# Mutating a minibinder against a Streptomycetaceae SH3 domain-containing protein

The target is an SH3 domain-containing protein from Streptomycetaceae.

Target sequence: MNNLLRRAAMTAVAAAAAVGLAAEPALAATNPTWIGLSTSHGVGVYSNYYASSSKIAPDLFPANGASVEADCWVAGGYVGNDGDVWYHVTWIYLGTPSQTGFPQPANGWVFGPYVDGAAAFHNGTLPNCNA

Starting minibinder: LALLNLPDDPNLTPRQRERRALILIYEVVREVEQGPRFTRRDIRRAIDRLRREVARAIAGMASGNNRRMHRRILRDAERYLREVERRR

Structure prediction before any mutation:
């Protein structure tokens, strides 16, 4: 009970924390940011920050106009020669107006270089999940 | 139906209003997808409610990216719901 109320209150407190409290890495979600897919890659949505992890949603495709709402990044598993930056996502949007294309809540991971070339990591848009 | 009648909460912060708008879009679309429980009038009411919630959420957003994305999500949801309405 109190933890569920605290989670709802943390959403409210997270907005208030932007006003008065130092943000924890998990509370960095107080300023989640929608990030469009700007590469040619399809993007898997995974249960953890490794490409070997289970997928938890359909793949996201730039041609469909897919997007994610991300709140932080971590250094996770490497994907080929494209680095190790993964974004934690709180919402996904598959794009293409269909029954499956609308925003869906998520708690998963996407490989940042395939999303936006890791731009949101490089330009400081996303904080480190562990900072 | 219940989602359309959720009371307006004047104490929501801007960030809470952002998340409420997304949750409402998600839940309305999901309920319509699961079956034809909505009448044409219910669908029109849903569209009007989503427009208001997104407009309020956007008013409190600093991020141009987030505003554009919320407008896009609303536009796509509205297009889908109007197609369903026409089939009723």
């Amino acid at each position: 009970m109190n933890n569920l109320l605290r989670r709802a209150a943390m959403t409210a407190v997270a907005a208030a924390a932007a006003v008065g409290l130092a943000a924890e890495p998990a509370l960095a979600a107080t300023n989640p940011t929608w990030i469009g897919l700007s590469t040619s890659h399809g993007v898997g949505v995974y249960s953890n920050y490794y490409a070997s992890s289970s997928k938890i949603a359909p793949d996201l495709f730039p041609a469909n106009g897919a997007s994610v709402e991300a709140d932080c990044w971590v250094a996770g598993g490497y994907v080929g020669n494209d680095g190790d930056v993964w974004y934690h996502v709180t919402w996904i949007y598959l794009g293409t107006p269909s029954q499956t294309g609308f925003p869906q809540p998520a708690n998963g991971w996407v490989f940042g270089p395939y999303v936006d070339g890791a731009a949101a990591f490089h330009n400081g848009t996303l904080p480190n999940c562990n900072a | 139906l219940a989602l359309l009648n959720l009371p307006d909460d004047p104490n929501l912060t801007p960030r809470q209003r952002e998340r409420r708008a997304l949750i409402l879009i998600y839940e309305v679309v999901r309920e319509v997808e699961q079956g034809p429980r909505f009448t044409r009038r219910d669908i029109r009411r849903a569209i009007d409610r989503l427009r208001r919630e997104v407009a309020r959420a956007i008013a409190g957003m600093a991020s141009g990216n987030n505003r554009r994305m919320h407008r896009r999500i609303l536009r796509d949801a509205e297009r889908y719901l109007r197609e369903v309405e026409r089939r009723r």

Every structure and binding change described here is computed, not measured in the lab.

1. What does p.Asn66Gln do in the binder's third helix? Prediction: Binding is essentially unchanged. Asn66 hydrogen bonds to the backbone of the target's Pro32 and Trp34. The longer glutamine keeps the Trp34 bond, trades Pro32 for Thr33, and packs against Thr33 and Trp34. The binder shifts, and its Asn65 loses a backbone bond to Trp34. These exchanges seem to cancel, and the starting sequence remains the working design.

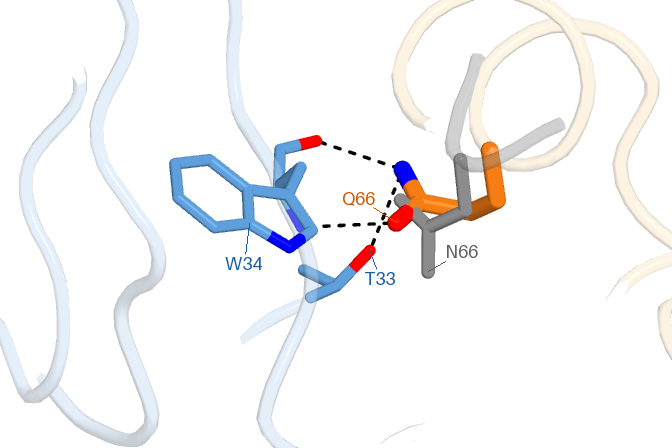
Binder p.Asn66Gln beside target Thr33 and Trp34, with the old side chain in gray, the new one in orange and target residues in blue. These views use one predicted model apiece and draw its polar contacts as dashes; the text goes by what most predictions agree on, which may be fewer bonds.

2. How does p.Ser63Ala, which removes a hydroxyl from a binder loop, play out? Prediction: The variant is expected to bind about as well as before. The pose moves, but neither serine nor alanine makes a lasting contact with the target, which probably explains the indifference. Ser63 stays.

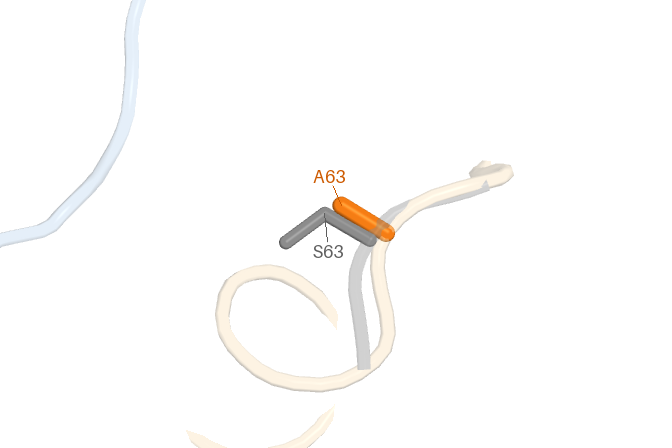
Binder p.Ser63Ala, with no target residue near enough to be drawn.

3. What follows from p.Met69Ala in helix 3? Prediction: Binding is reduced. The binder's Met69 lies across Trp34, Ser67 and Tyr93, all on target strands, whereas alanine reaches only Trp34. The pose shifts, and binder Asn65 again loses its bond to Trp34. A methyl group is probably too small to cover this largely aromatic patch, and the mutation is dropped.

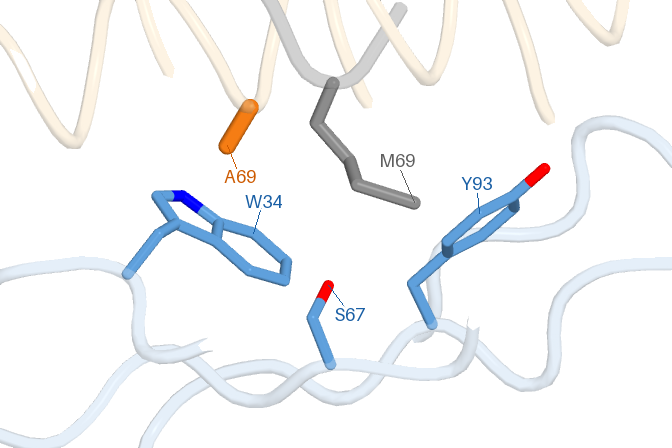
Binder p.Met69Ala with target Trp34, Ser67 and Tyr93.

4. How do p.Gln16Met in helix 1 and p.Asp76Ile in helix 3 fare together? Prediction: The loss is large, and the variant cannot be placed on the target with confidence. In the working design, Gln16 has no consistent contact, while Asp76 hydrogen bonds to the target's Tyr93 and rests against Tyr93 and Pro97. Isoleucine cannot make that bond, so position 76 is the likelier cause, although this pair cannot separate the two. Neither is kept.

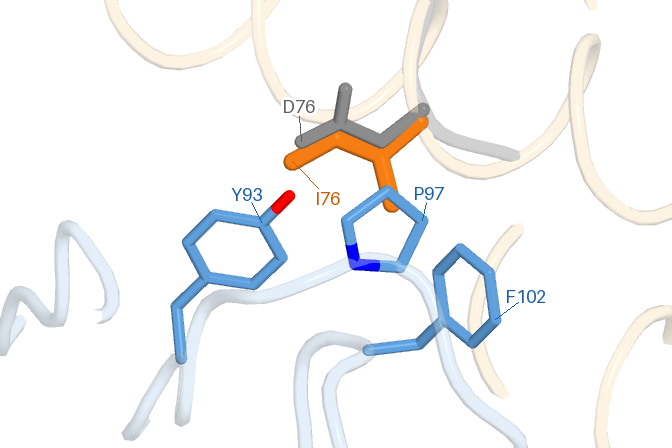
Binder p.Asp76Ile, overlaid on the earlier pose, with target Tyr93, Pro97 and Phe102.

5. What happens when p.Arg15Met takes a charge out of helix 1? Prediction: Binding is improved. Arg15 packs against the target's Pro32 and forms a salt bridge with its Glu69. In the shifted pose, methionine gives these up and leans on Asn31 in the target loop. The contacts alone do not explain the gain, though the binder's Arg19 also pairs with Glu69, so a second arginine may be dispensable. This variant becomes the working design.

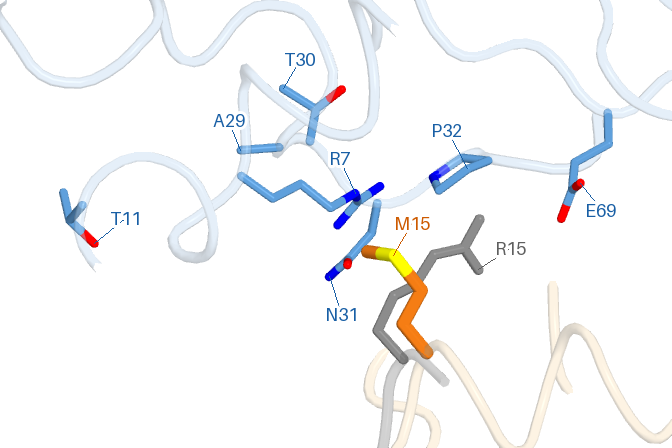
Binder p.Arg15Met near target Asn31, Pro32 and Glu69.

6. What is the effect of p.Asp76Met on its own? Prediction: The variant binds far more weakly. Methionine still touches the target's Tyr93 and Phe102 and adds Pro103, but the hydrogen bond to Tyr93 is gone. As the binder moves, its Glu33 and Tyr80 meet target Leu5, while its Leu22, Ile23 and Ile25 lose Trp34, Trp91 and Pro103, respectively. Asp76 stays, and its bond may be what holds both helices in register.

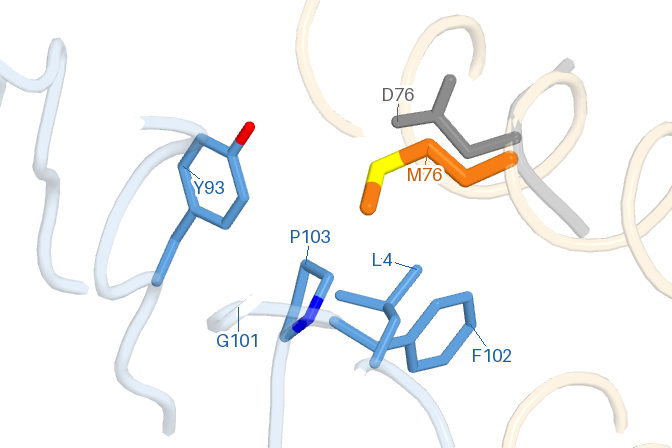
Binder p.Asp76Met with target Tyr93, Phe102 and Pro103.

7. Where does pairing p.Tyr26Phe in helix 1 with p.His70Gln in helix 3 lead? Prediction: There is no appreciable change in binding. Phe26 sits against the target's Trp91, Gln104 and Pro105 just as tyrosine does, suggesting that the ring matters more than the hydroxyl. His70 only grazes target Trp34, and glutamine makes no regular contact. The pose adjusts, and binder Met15 picks up Pro32. Neither mutation is carried forward.

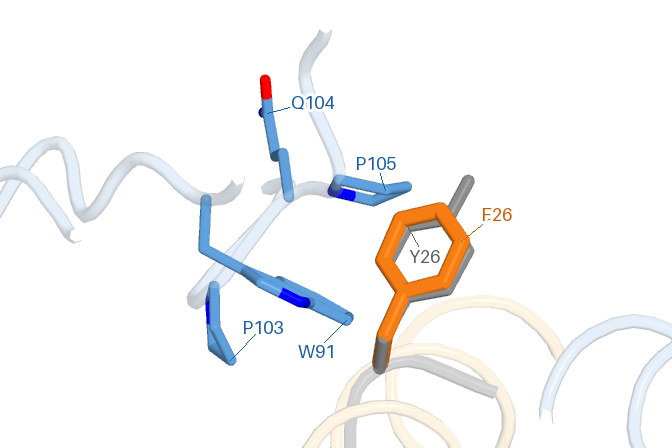
Binder p.Tyr26Phe with target Trp91, Pro103, Gln104 and Pro105.

8. How does helix 1 respond to the aromatic ring of p.Leu22Phe? Prediction: Binding is sharply reduced. Like leucine, phenylalanine contacts the target's Trp34, Trp91 and Pro103, but the pose changes around it. Binder Ile23 leaves Trp91, Ile25 leaves Pro103, and Arg72 no longer packs against Tyr93. With these neighbors, the larger side chain seems to push other contacts apart. The working design keeps Leu22.

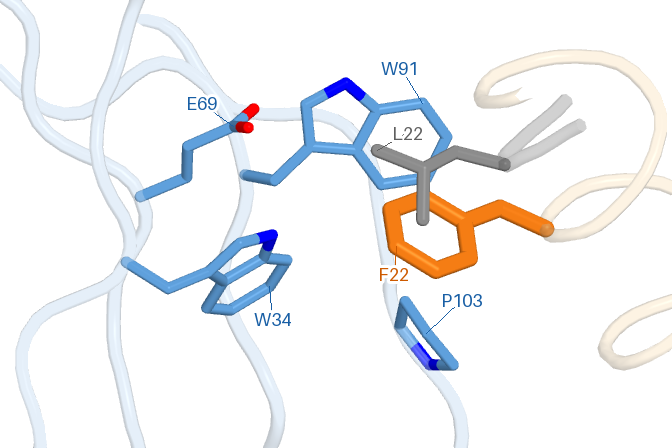
Binder p.Leu22Phe with target Trp34, Glu69, Trp91 and Pro103.

9. What comes of p.Arg72Tyr in helix 3? Prediction: This is expected to hurt considerably. Arg72 hydrogen bonds to the backbone of target Gly65 and lies against Gly65 and Tyr93. Tyrosine retains only Tyr93, in a shifted pose where binder Met15 also touches Pro32. A rigid ring may fit this edge of the site less well than a long, flexible, charged side chain. Arg72 is retained.

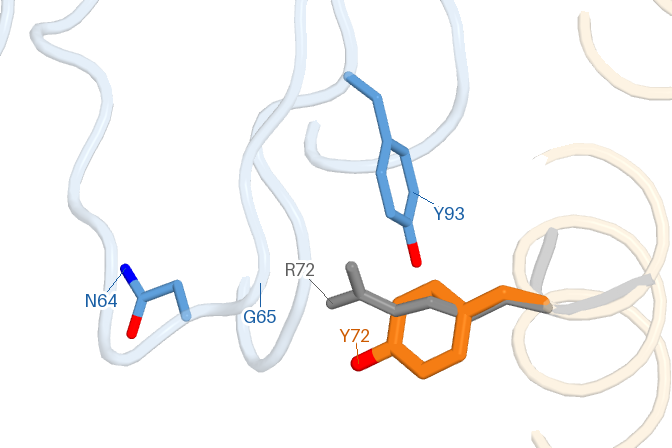
Binder p.Arg72Tyr near target Asn64, Gly65 and Tyr93.

10. What does p.Met69Ala do now that the binder carries Met15? Prediction: Once more, binding is weaker. Alanine holds on to the target's Trp34 but loses Ser67 and Tyr93, and the pose moves. The same result in two backgrounds supports the idea that this position needs enough bulk to span all three residues. Met69 stays.

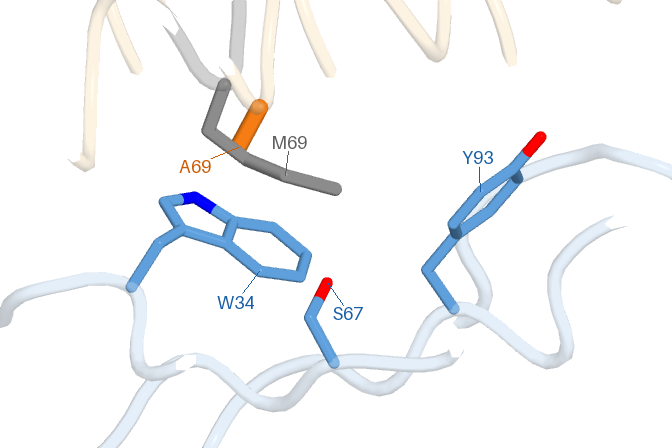
Binder p.Met69Ala in the Met15 background, with target Trp34, Ser67 and Tyr93.

11. How does the hydrophobic swap p.Asn65Leu in helix 3 turn out? Prediction: It brings a loss in binding. The binder's Asn65 now only brushes target Trp34, and leucine finds no stable partner. So small a contact change explains little, though a greasy side chain may be poorly suited to a spot with nothing to bury it. The mutation is set aside.

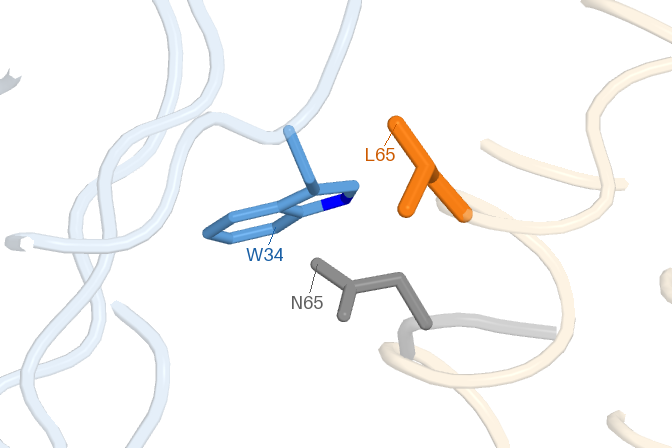
Binder p.Asn65Leu near target Trp34.

12. And what of p.Asn65Asp at the same position? Prediction: Binding stays about level. Aspartate skims the target's Trp34 as asparagine does, and binder Met15 gains a contact with Pro32. Taken with the leucine result, this suggests that the position prefers a small polar residue, charged or not. The working design keeps Asn65.

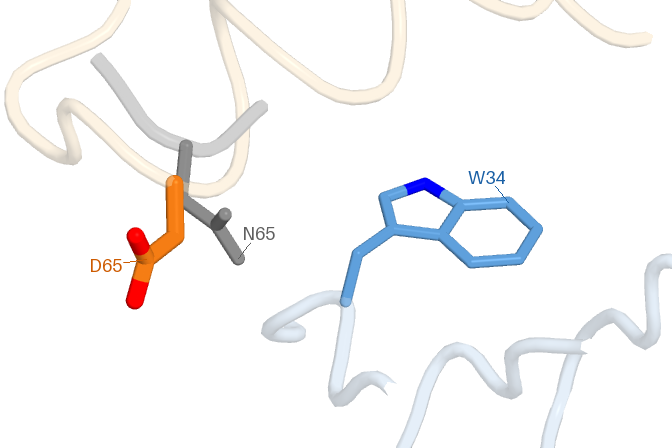
Binder p.Asn65Asp near target Trp34.

13. What results from combining p.Met15His in helix 1 with p.Tyr80Phe in helix 3? Prediction: The variant binds more weakly. Histidine rests on the target's Pro32 instead of Asn31, while Phe80 preserves the tyrosine's contact with Phe102. The visible change is at position 15, but neither mutation is tried alone, so the cost cannot be assigned. Both are dropped.

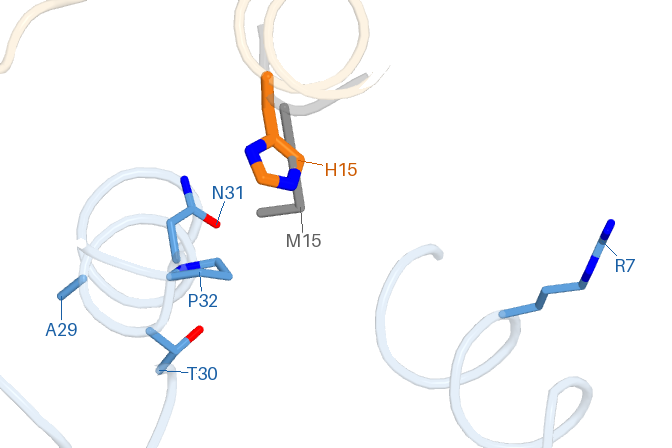
Binder p.Met15His near target Asn31 and Pro32.

14. How do two chemically conservative mutations, p.Leu22Met and p.Asp76Glu, behave together? Prediction: Binding falls steeply. Met22 keeps the target's Trp91 and Pro103 but loses Trp34. Glu76 makes no hydrogen bond to Tyr93 and has only glancing contact with Tyr93, Thr96 and Phe102. The binder shifts, bringing its Asn66 against Thr33. Either mutation could be responsible, but the result fits the other replacements of Asp76 and hints that length matters there as well as charge. Neither is adopted.

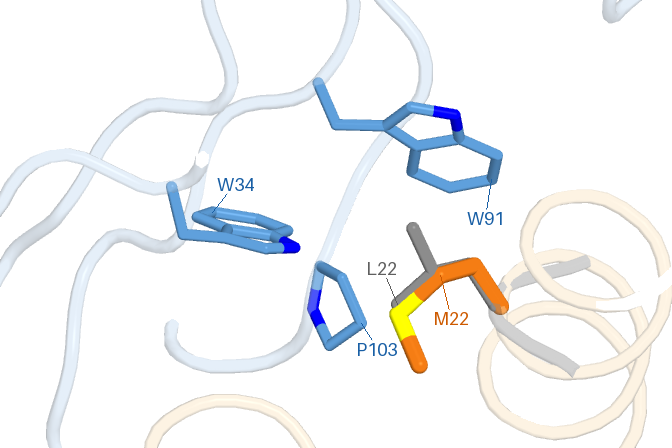
Binder p.Leu22Met with target Trp34, Trp91 and Pro103.

15. What does p.Ala77Glu bring to helix 3? Prediction: The mutation is expected to hurt. Ala77 sits lightly against the target's Phe102. Glutamate packs against Pro103 instead, the pose shifts, and binder Met15 reaches Pro32. A carboxylate beside these nonpolar loop residues may shed water without finding a polar partner in return. Ala77 remains.

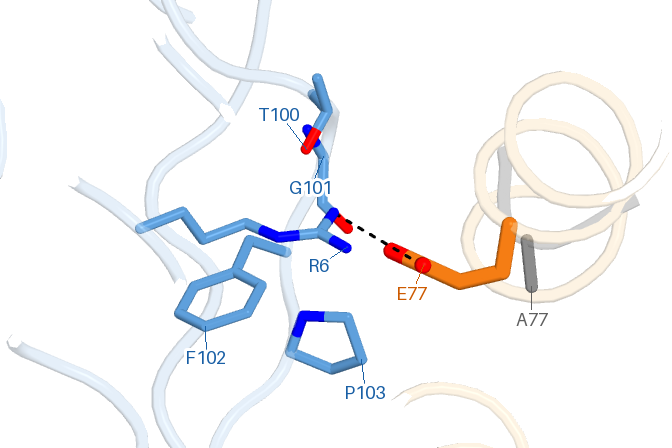
Binder p.Ala77Glu near target Gly101, Phe102 and Pro103.

16. What happens with p.Ile73Phe in the middle of helix 3? Prediction: The variant binds more tightly. Phenylalanine meets the same target residues as isoleucine, Trp34, Tyr93 and Pro103, and its flat ring plausibly fills the space among them more completely. In the new pose, binder Arg72 loses both its bond to and its packing against target Gly65, so that particular link appears dispensable. Phe73 joins Met15 in the working design.

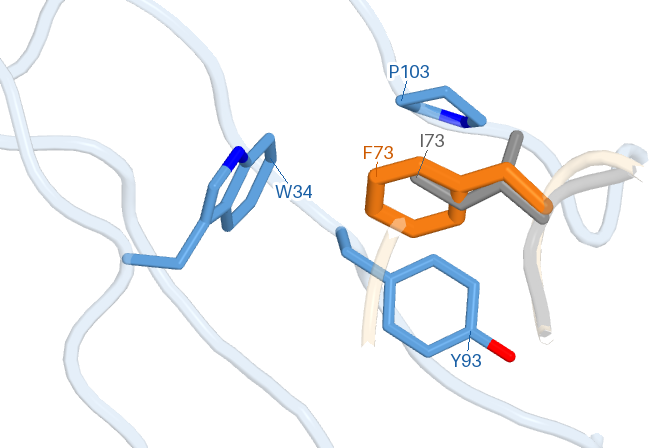
Binder p.Ile73Phe with target Trp34, Tyr93 and Pro103.

17. With Phe73 in place, how do p.Met15Arg and p.Leu22Phe fare? Prediction: Binding is reduced. Arg15 exchanges methionine's packing on target Asn31 and Pro32 for a bond to the Pro32 backbone and a salt bridge with Glu69. Phe22 keeps leucine's partners, Trp34, Trp91 and Pro103. As the pose shifts, binder Ile25 loses Pro103 and Asn66 loses its Trp34 bond, although Glu18 moves away from the like-charged target Glu69. Arg15 and Phe22 have each been disfavored before, so either could contribute. The working design stands.

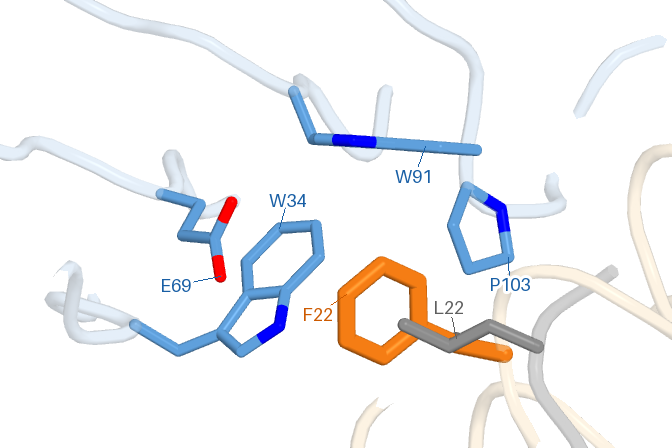
Binder p.Leu22Phe in the Arg15 variant, with target Trp34, Glu69, Trp91 and Pro103.

18. What is the outcome when p.Leu22Phe is paired with p.Met69Leu? Prediction: The pair yields a gain in binding. Phe22 contacts the target's Trp34 and Trp91 but lets go of Pro103, while Leu69 preserves methionine's contacts with Trp34, Ser67 and Tyr93. The pose shifts, and binder Arg72 bonds to the backbone of target Asn64. Binder Glu18 moves clear of target Glu69, and Asn66 loses its Trp34 bond. Since binder positions 22 and 69 both touch Trp34, the shorter leucine may make room for the ring, but neither mutation can be credited alone. Both are kept.

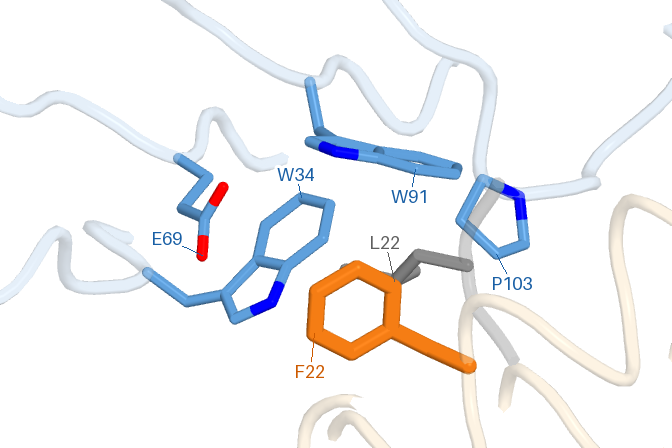
Binder p.Leu22Phe in the Leu69 variant, with target Trp34, Glu69, Trp91 and Pro103.

The best design overall carries p.Arg15Met, p.Leu22Phe, p.Met69Leu and p.Ile73Phe. It has a confidently modelled interface and is predicted to bind far more tightly than the starting minibinder.

Final sequence: LALLNLPDDPNLTPMQRERRAFILIYEVVREVEQGPRFTRRDIRRAIDRLRREVARAIAGMASGNNRRLHRRFLRDAERYLREVERRR

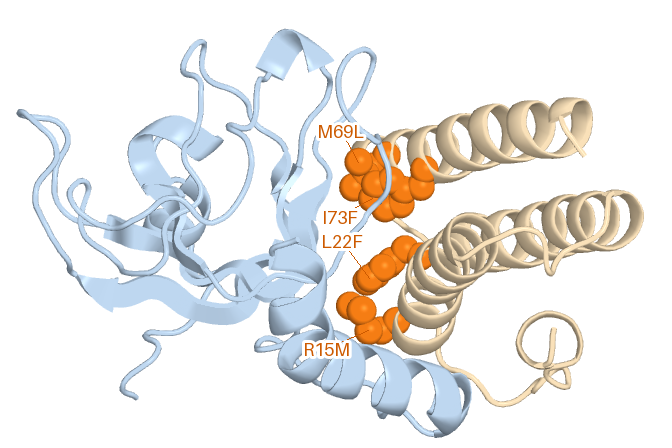
The final complex, with the target in pale blue, the binder in pale orange and the side chains that differ from the start as orange spheres.

For this target, the predictions favor close hydrophobic packing by helices 1 and 3 over the strand residues Trp34, Trp91 and Tyr93 and the loop around Phe102 and Pro103. On the binder, that means phenylalanine at 73 and a side chain as substantial as leucine or methionine at 69. Phenylalanine at 22 is favored only in the company of Leu69 and Phe73. An aromatic ring at 26 covers target Trp91, Gln104 and Pro105, and methionine is preferred to arginine at 15. Binder Ile23, Ile25, Val29 and Tyr80 complete the packing.

Among the binder's polar residues, the predictions most strongly favor keeping Asp76, with its hydrogen bond to target Tyr93, and Arg72 beside target Asn64 and Gly65. Binder Arg19 supplies a salt bridge to target Glu69, though it is never varied here. The models argue against replacing Asp76, and against alanine at binder position 69, tyrosine at 72, leucine at 65 and glutamate at 77. They favor choosing large side chains together with their neighbors, because a residue can keep all its own contacts while costing those around it theirs.